Researcher: The target is the SEC7 domain of GNL1, an ARF guanine-nucleotide exchange factor from Arabidopsis thaliana.

Target sequence: FVRKVKHIKKKLMLGADRFNRDPNKGLQYLQGVHLLPEKLDPKSVACFFRYTCGLDKNVMGDFLGNHDQFCIQVLHEFAKTFDFQNMNLATALRLFVGTFKLSGEAQKIHRVLEAFSERYYEQSPHILIDKDAAFVLAYSIILLNTDQHNAQVKTRMTEEDFIRNNRTINGGADLPREYLSEIYHSIRHS

Starting minibinder: GVENMTRRERLVLRNILYYILYILENVILYLDDMSDDISDEEKEKIKEEIREIMAEIEEFIKKLV

A model of the two together, with the target as the first chain:
């Protein structure tokens, strides 16, 4: 058993190294050593991304953010590997986007937030009316976080600004003020 | 137009426009710290132009609600 685990870890490490240089060749290597199926499926690739050490976050981010339909399917399966139960949306979003490099390109951000919001809503439907509310809130958090790291900002977005910016996002209703306040302060104290 | 946008698209655009207003407010504040190469009269003219743009953005945001 220990010898099998050690052998598998070696193959994964070699696969990760090849993936970082050329994603297609890395995936092909893993298929050749029977760690990925001969007919490649999005779930298997998502599990490889989620549980393999040593993957380059930029290479992963480029793959997960790609407009190619297979890559979009991998992104959604990748999001399904996360457990967001009992997390506010800001905590969950930080966990998710911390695993790969999120590009600043608008279309890639939208695709990533689509997958995130769908998974988050599946696990926390009581607070949010639908996944679109989750999407809009996640986008608002991305914008607030951008402000956090800008040294040239003279004034920072206030808690009241953040609450105002998120009015009516929950299907025409407001999210609880305390929920938005918790999110705001978790971003500002991180 | 706005009438062709989904609710999610309108709300995301509203968030972007709020962020732009926030950026523009910071630019106005930055103008007060600029070097003496720009006169106080020119600084105030630039600020007023920015405030006019901000007012237009604020009016447009009302259409997204």
């Amino acid at each position: 058993f220990v010898r099998k685990v050690k052998h598998i870890k070696k193959k994964l490490m070699l696969g990760a190294d090849r993936f970082n240089r050329d994603p297609n060749k890395g995936l092909q290597y893993l298929q050749g050593v029977h760690l990925l199926p001969e007919k490649l499926d999005p779930k298997s690739v998502a599990c490889f991304f989620r549980y393999t050490c040593g993957l380059d976050k930029n290479v992963m981010g480029d793959f997960l953010g790609n407009h190619d339909q297979f890559c979009i399917q991998v992104l959604h399966e990748f999001a399904k590997t996360f457990d967001f139960q009992n997390m506010n949306l800001a905590t969950a979003l930080r966990l998710f986007v911390g695993t790969f490099k999120l590009s600043g390109e608008a279309q890639k951000i939208h695709r990533v937030l689509e997958a995130f919001s769908e998974r988050y809503y599946e696990q926390s439907p009581h607070i949010l009316i639908d996944k679109d509310a989750a999407f809009v809130l996640a986008y608002s958090i991305i914008l607030l976080n951008t402000d956090q790291h800008n040294a040239q900002v003279k004034t920072r977005m206030t808690e009241e600004d953040f609450i105002r910016n998120n009015r009516t996002i929950n299907g025409g209703a407001d999210l609880p003020r305390e929920y938005l306040s918790e999110i705001y302060h978790s971003i500002r104290h991180s | 137009g706005v009438e062709n946008m989904t609710r999610r698209e309108r709300l995301v655009l509203r968030n972007i426009l709020y962020y732009i207003l926030y950026i523009l407010e910071n630019v106005i504040l930055y103008l007060d710290d600029m070097s003496d190469d720009i006169s106080d009269e020119e600084k105030e003219k630039i600020k007023e132009e920015i405030r006019e743009i901000m007012a237009e953005i604020e009016e447009f945001i009302k259409k997204l609600v």

Modeller: Every structure and binding outcome here is computed, and none comes from a measurement.

Researcher: Is predicted binding tighter or looser after Y22Q in the binder?

Modeller: Tighter, so this becomes the running best. Gln22 keeps the tyrosine's hydrogen bond to the target's Thr155 backbone and its packing against Arg156 and Met157. It gives up the target's Asp147, which binder Tyr19 now touches. A slimmer side chain may fit more easily beside this loop.

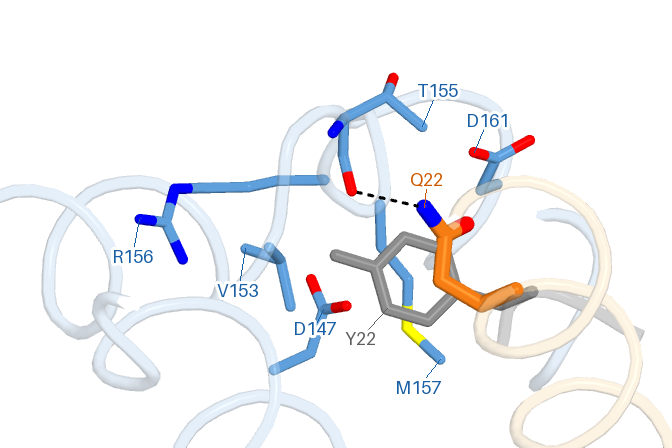
Y22Q, with the old side chain in gray, the new in orange, and target residues including Asp147, Thr155 and Met157 in blue. Only one of the repeated predictions is pictured each time, with dashes for its possible hydrogen bonds; the text follows the consensus of the predictions, so the two can differ.

Researcher: Up, down or flat: how does L11I with R14E affect modelled binding?

Modeller: Far down. Binder Leu11 lay against the target's Val136 and Ile169, while Arg14 hydrogen-bonded to the target backbone at Asn165 and Arg167. The variant cannot be placed reliably. Altered branching, reversed charge or both could be responsible.

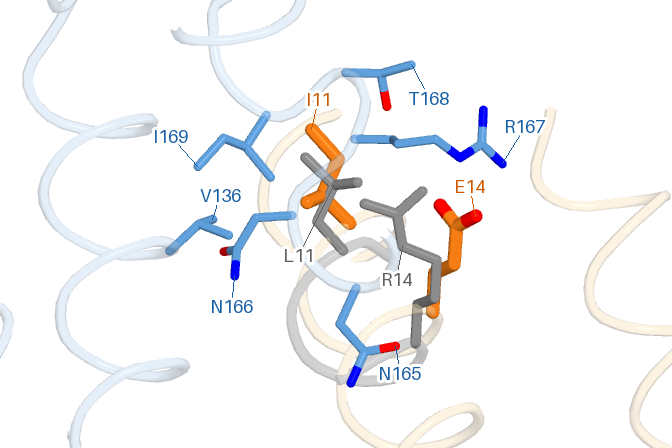
L11I and R14E beside target Val136, Asn165, Arg167 and Ile169.

Researcher: How does L29S compare with the running best in predicted affinity?

Modeller: It falls slightly short. Leucine covered the target's Lys154 and Thr155. Serine still touches Lys154 and adds a backbone hydrogen bond to it, but loses Thr155, and nearby binder residues also lose packing. This loop seems to favor broader coverage.

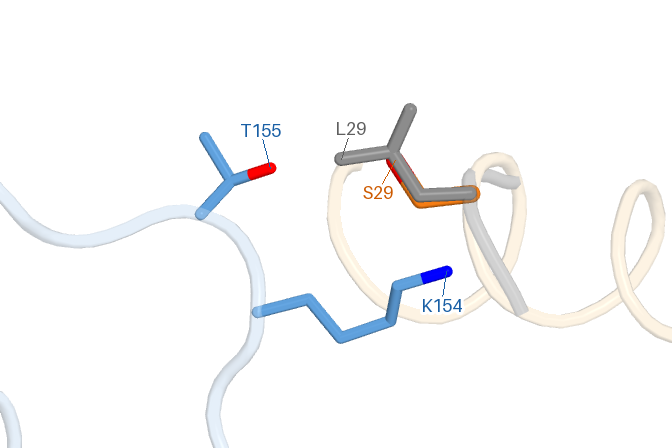
L29S beside target Lys154 and Thr155.

Researcher: Is computed binding preserved, improved or reduced following N15Q with Y30D?

Modeller: Slightly improved, and both are carried forward. Binder Asn15 only rested against the target's Ser140, whereas the longer glutamine hydrogen-bonds to Ser140, Asn166 and the Asn165 backbone. Binder Tyr30 grazed the target's Lys154, and aspartate forms a salt bridge with it. This step cannot divide the credit.

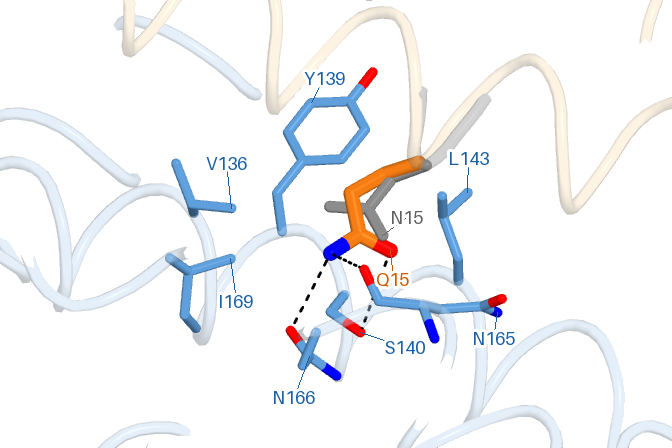
N15Q beside target Ser140, Asn165 and Asn166.

Researcher: Judge Y18Q: is binding expected to drop?

Modeller: Yes, it drops. Tyrosine lay against the target's Arg164 and Asn165, but glutamine touches only Asn165. A broad ring probably covers this stretch of helix better.

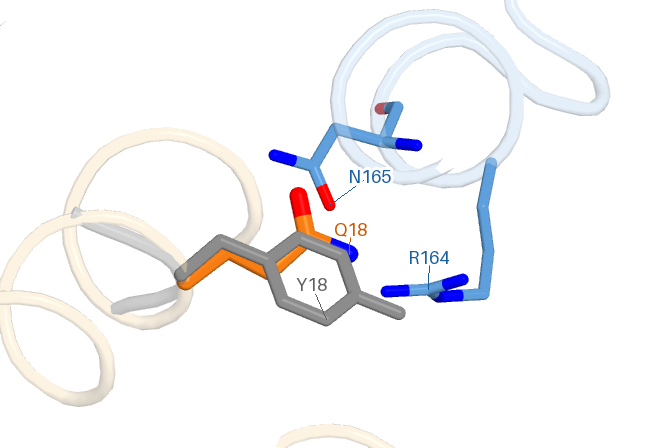
Y18Q beside target Arg164 and Asn165.

Researcher: Does Q15N make the modelled association less stable?

Modeller: No, stability is about the same, and the running best keeps Gln15. Asparagine still touches the target's Ser140 but loses the glutamine's hydrogen bonds, which suggests they bring little net benefit.

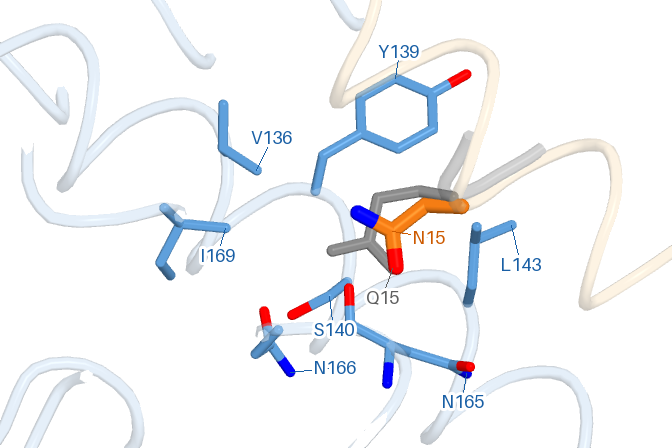
Q15N beside target Ser140, Asn165 and Asn166.

Researcher: Tighter or looser binding after Y18W?

Modeller: Neither, really, in the prediction, so the binder keeps Tyr18. Tryptophan reaches both Arg164 and Asn165 on the target, as tyrosine does. That supports the idea that aromatic surface matters here.

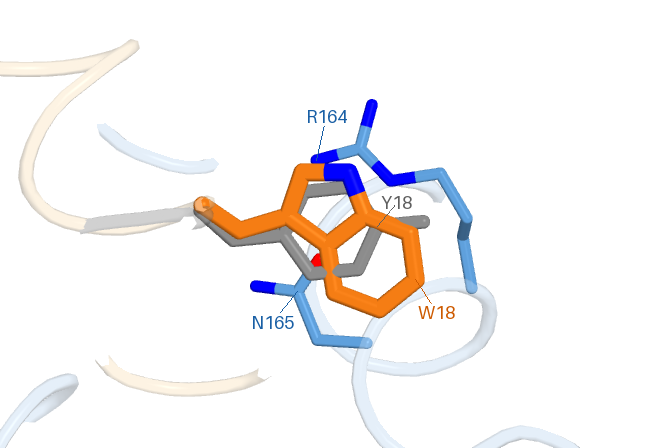
Y18W beside target Arg164 and Asn165.

Researcher: Does I46L send predicted binding up or down, or leave it flat?

Modeller: Flat, and it is not kept. Position 46 lies in the binder's second helix, where neither isoleucine nor leucine makes lasting contact with the target.

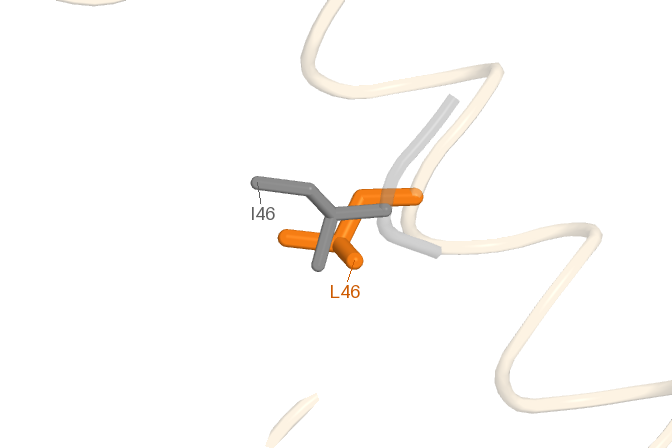
I46L, with no target residue near enough to draw.

Researcher: How does the expected affinity of R8W compare with the running best?

Modeller: It falls short. Tryptophan retains the packing against the target's Asp132 and Phe135, but cannot make arginine's salt bridges to Glu114 and Asp132. This acidic patch appears to want a positive charge.

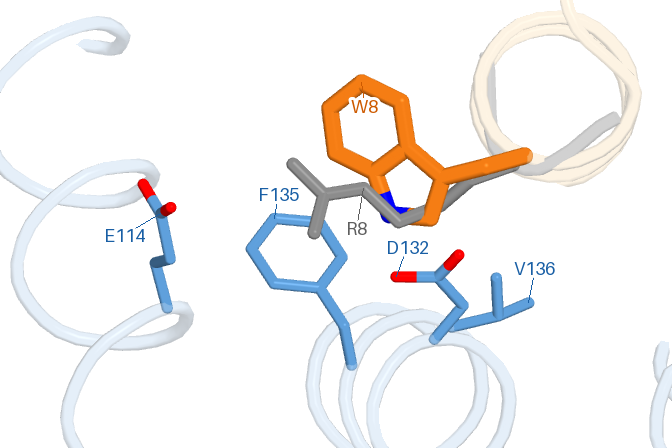
R8W beside target Glu114, Asp132 and Phe135.

Researcher: Is modelled binding preserved, improved or reduced following E25K?

Modeller: Slightly improved, so Lys25 joins the running best. Glutamate only brushed the target's Thr155, while lysine settles against it, perhaps helped by its longer hydrocarbon stem. Binder Gln15 meanwhile loses its packing against target Asn165.

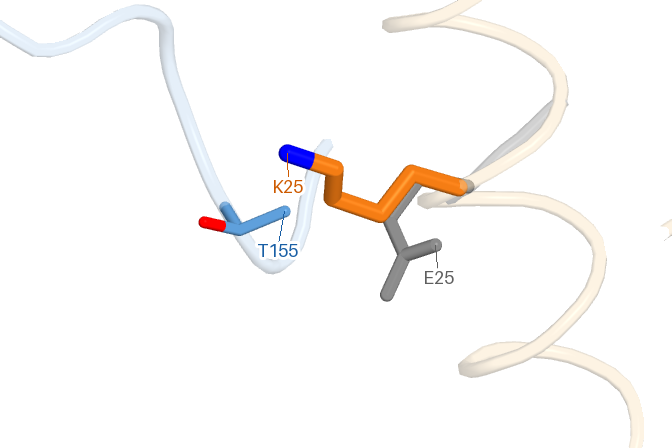
E25K beside target Thr155.

Researcher: Judge Q15N with I46A: does predicted binding drop?

Modeller: No, it holds steady, and neither is adopted. Binder position 15 again loses its hydrogen bonds while staying against the target's Ser140. Alanine at 46, like isoleucine, has no persistent target contact.

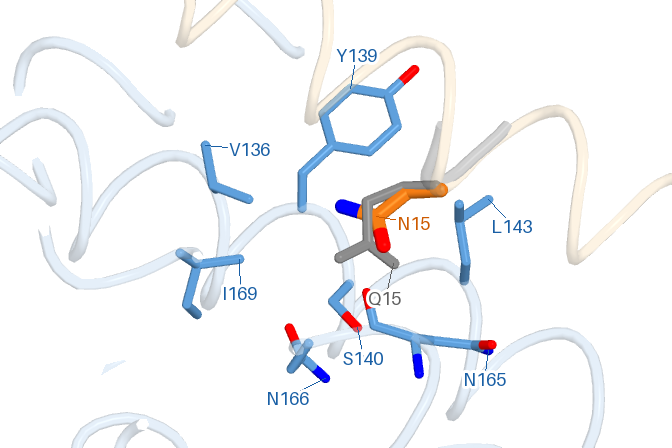
Q15N among target Ser140, Asn165 and Asn166.

Researcher: Does D30Q make the computed association less stable?

Modeller: No, it is about as stable, and the binder keeps Asp30. Glutamine trades the salt bridge with the target's Lys154 for packing against it and a hydrogen bond to the Gln152 backbone. The new contacts may compensate, or the bridge may count for little.

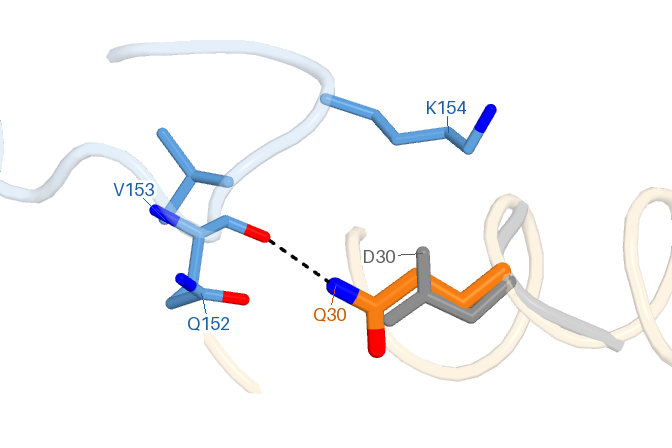
D30Q beside target Gln152, Val153 and Lys154.

Researcher: Is binding predicted to be tighter or looser after D30Y with D37I?

Modeller: Neither, so the running best stands. Tyrosine leans on the target's Lys154 in place of the salt bridge, again suggesting that the charge is optional. Position 37, in a binder loop, makes no consistent target contact with either side chain.

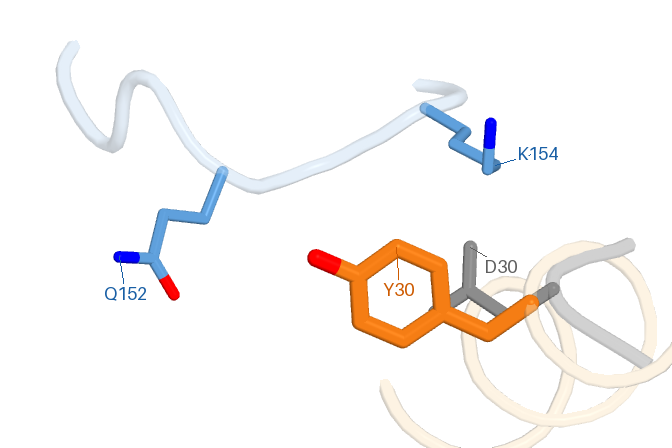
D30Y beside target Gln152 and Lys154.

Researcher: Up, down or flat: what does I16K with Q22L do to modelled binding?

Modeller: Flat, and neither is carried forward. Binder Lys16 lies against the target's Tyr139, as isoleucine did. Binder Leu22 keeps the packing against target Arg156 and Met157 but loses the hydrogen bond to the Thr155 backbone. That bond may be dispensable, though one replacement could mask the other.

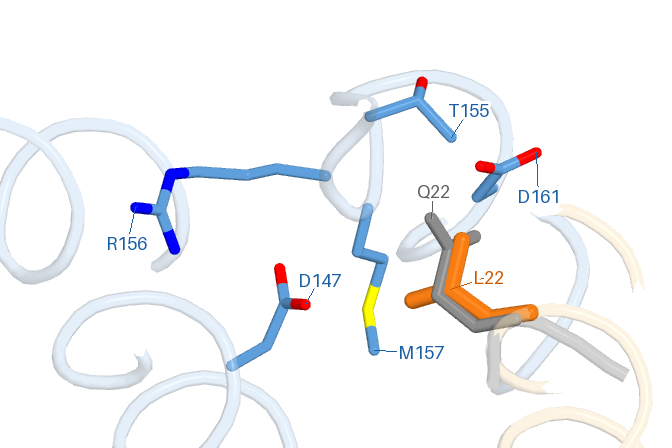
Q22L beside target Thr155, Arg156 and Met157.

Researcher: How does Y19D compare with the running best in computed affinity?

Modeller: It falls short. Tyrosine spanned the target's Leu143, Asp147 and Met157, while aspartate reaches only Leu143. The likely costs are lost hydrophobic coverage and a negative charge near Asp147.

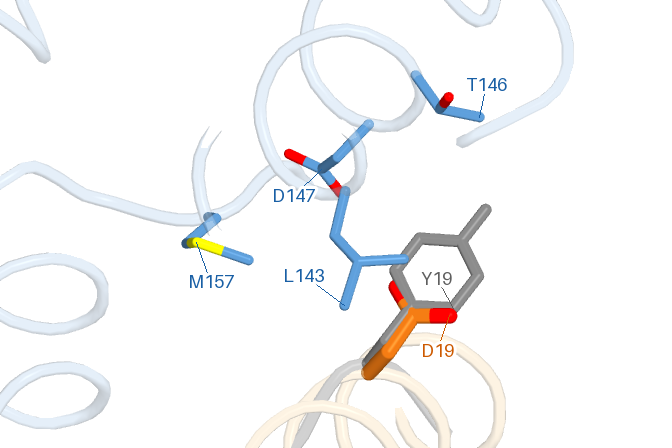
Y19D beside target Leu143, Asp147 and Met157.

Researcher: Is predicted binding preserved, improved or reduced following L11W?

Modeller: Greatly reduced. No dependable bound arrangement emerges, so there are no new contacts to inspect. Tryptophan is plausibly too bulky for leucine's place against the target's Val136 and Ile169. The earlier loss involving isoleucine would also fit a site sensitive to shape, but only this step isolates position 11.

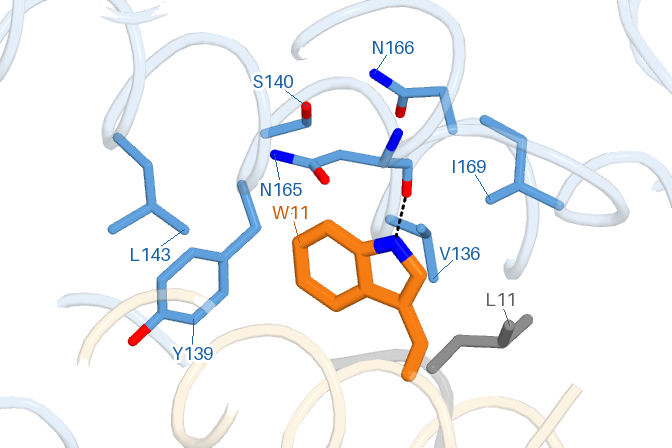
L11W beside target Val136, Tyr139 and Ile169.

Researcher: Judge Y18L with Q22H: does modelled binding drop?

Modeller: Yes, it drops. Binder Leu18 keeps the target's Asn165 but loses Arg164, as glutamine did there. Binder His22 retains Gln22's contacts and adds a hydrogen bond to target Asp147, which binder Tyr19 stops touching. Either replacement could contribute to the loss.

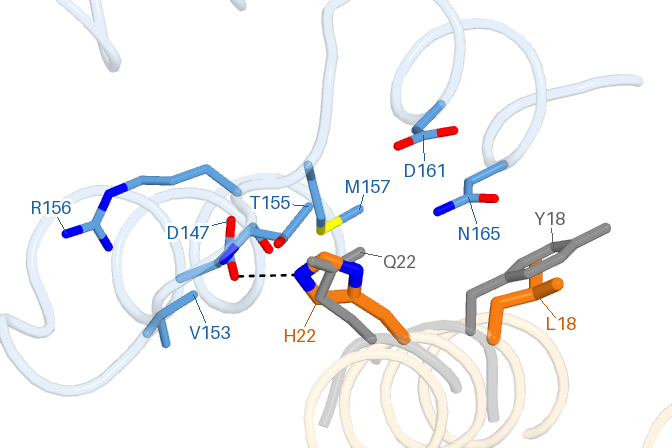
Q22H and Y18L beside target Asp147, Thr155, Met157 and Asn165.

Researcher: Which design is best overall?

Modeller: The one carrying N15Q, Y22Q, E25K and Y30D. It is predicted to bind far better than the starting design, and its interface is modelled with confidence.

Final sequence: GVENMTRRERLVLRQILYYILQILKNVILDLDDMSDDISDEEKEKIKEEIREIMAEIEEFIKKLV

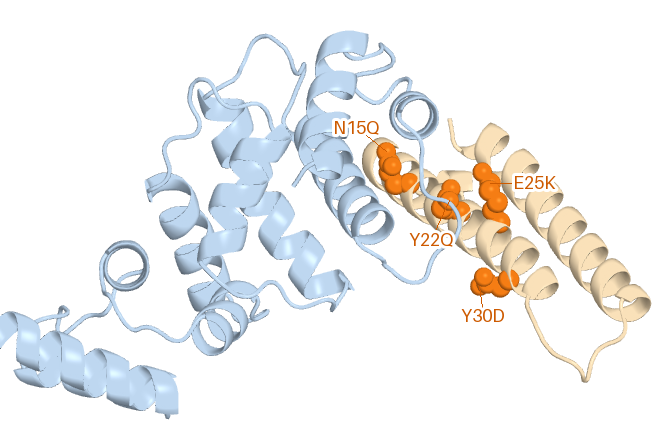
The final complex, with the target pale blue, the binder pale orange, and side chains that differ from the start as orange spheres.

Researcher: What does this target want from a binder?

Modeller: The predictions favor an interface carried by the binder's first helix. They favor leucine at 11 against the target's Val136 and Ile169, and arginine at 8 facing Glu114 and Asp132. They also favor an aromatic ring at 18 over the target's Arg164 and Asn165, and tyrosine at 19 across Leu143, Asp147 and Met157. Binder Arg7, Val12, Arg14, Asn26 and Asp33 make contacts too, but no step isolates their worth.

Along the target loop from Lys154 to Met157, the predictions prefer glutamine to tyrosine at binder position 22, with slight preferences for lysine over glutamate at 25 and leucine over serine at 29. Binder positions 15, 30 and 46 tolerate the alternatives tried, so extra hydrogen bonds or a salt bridge need not raise predicted affinity. The changes to avoid are added bulk at 11, the L11I and R14E pair, loss of the positive charge at 8, and removal of the rings at 18 and 19.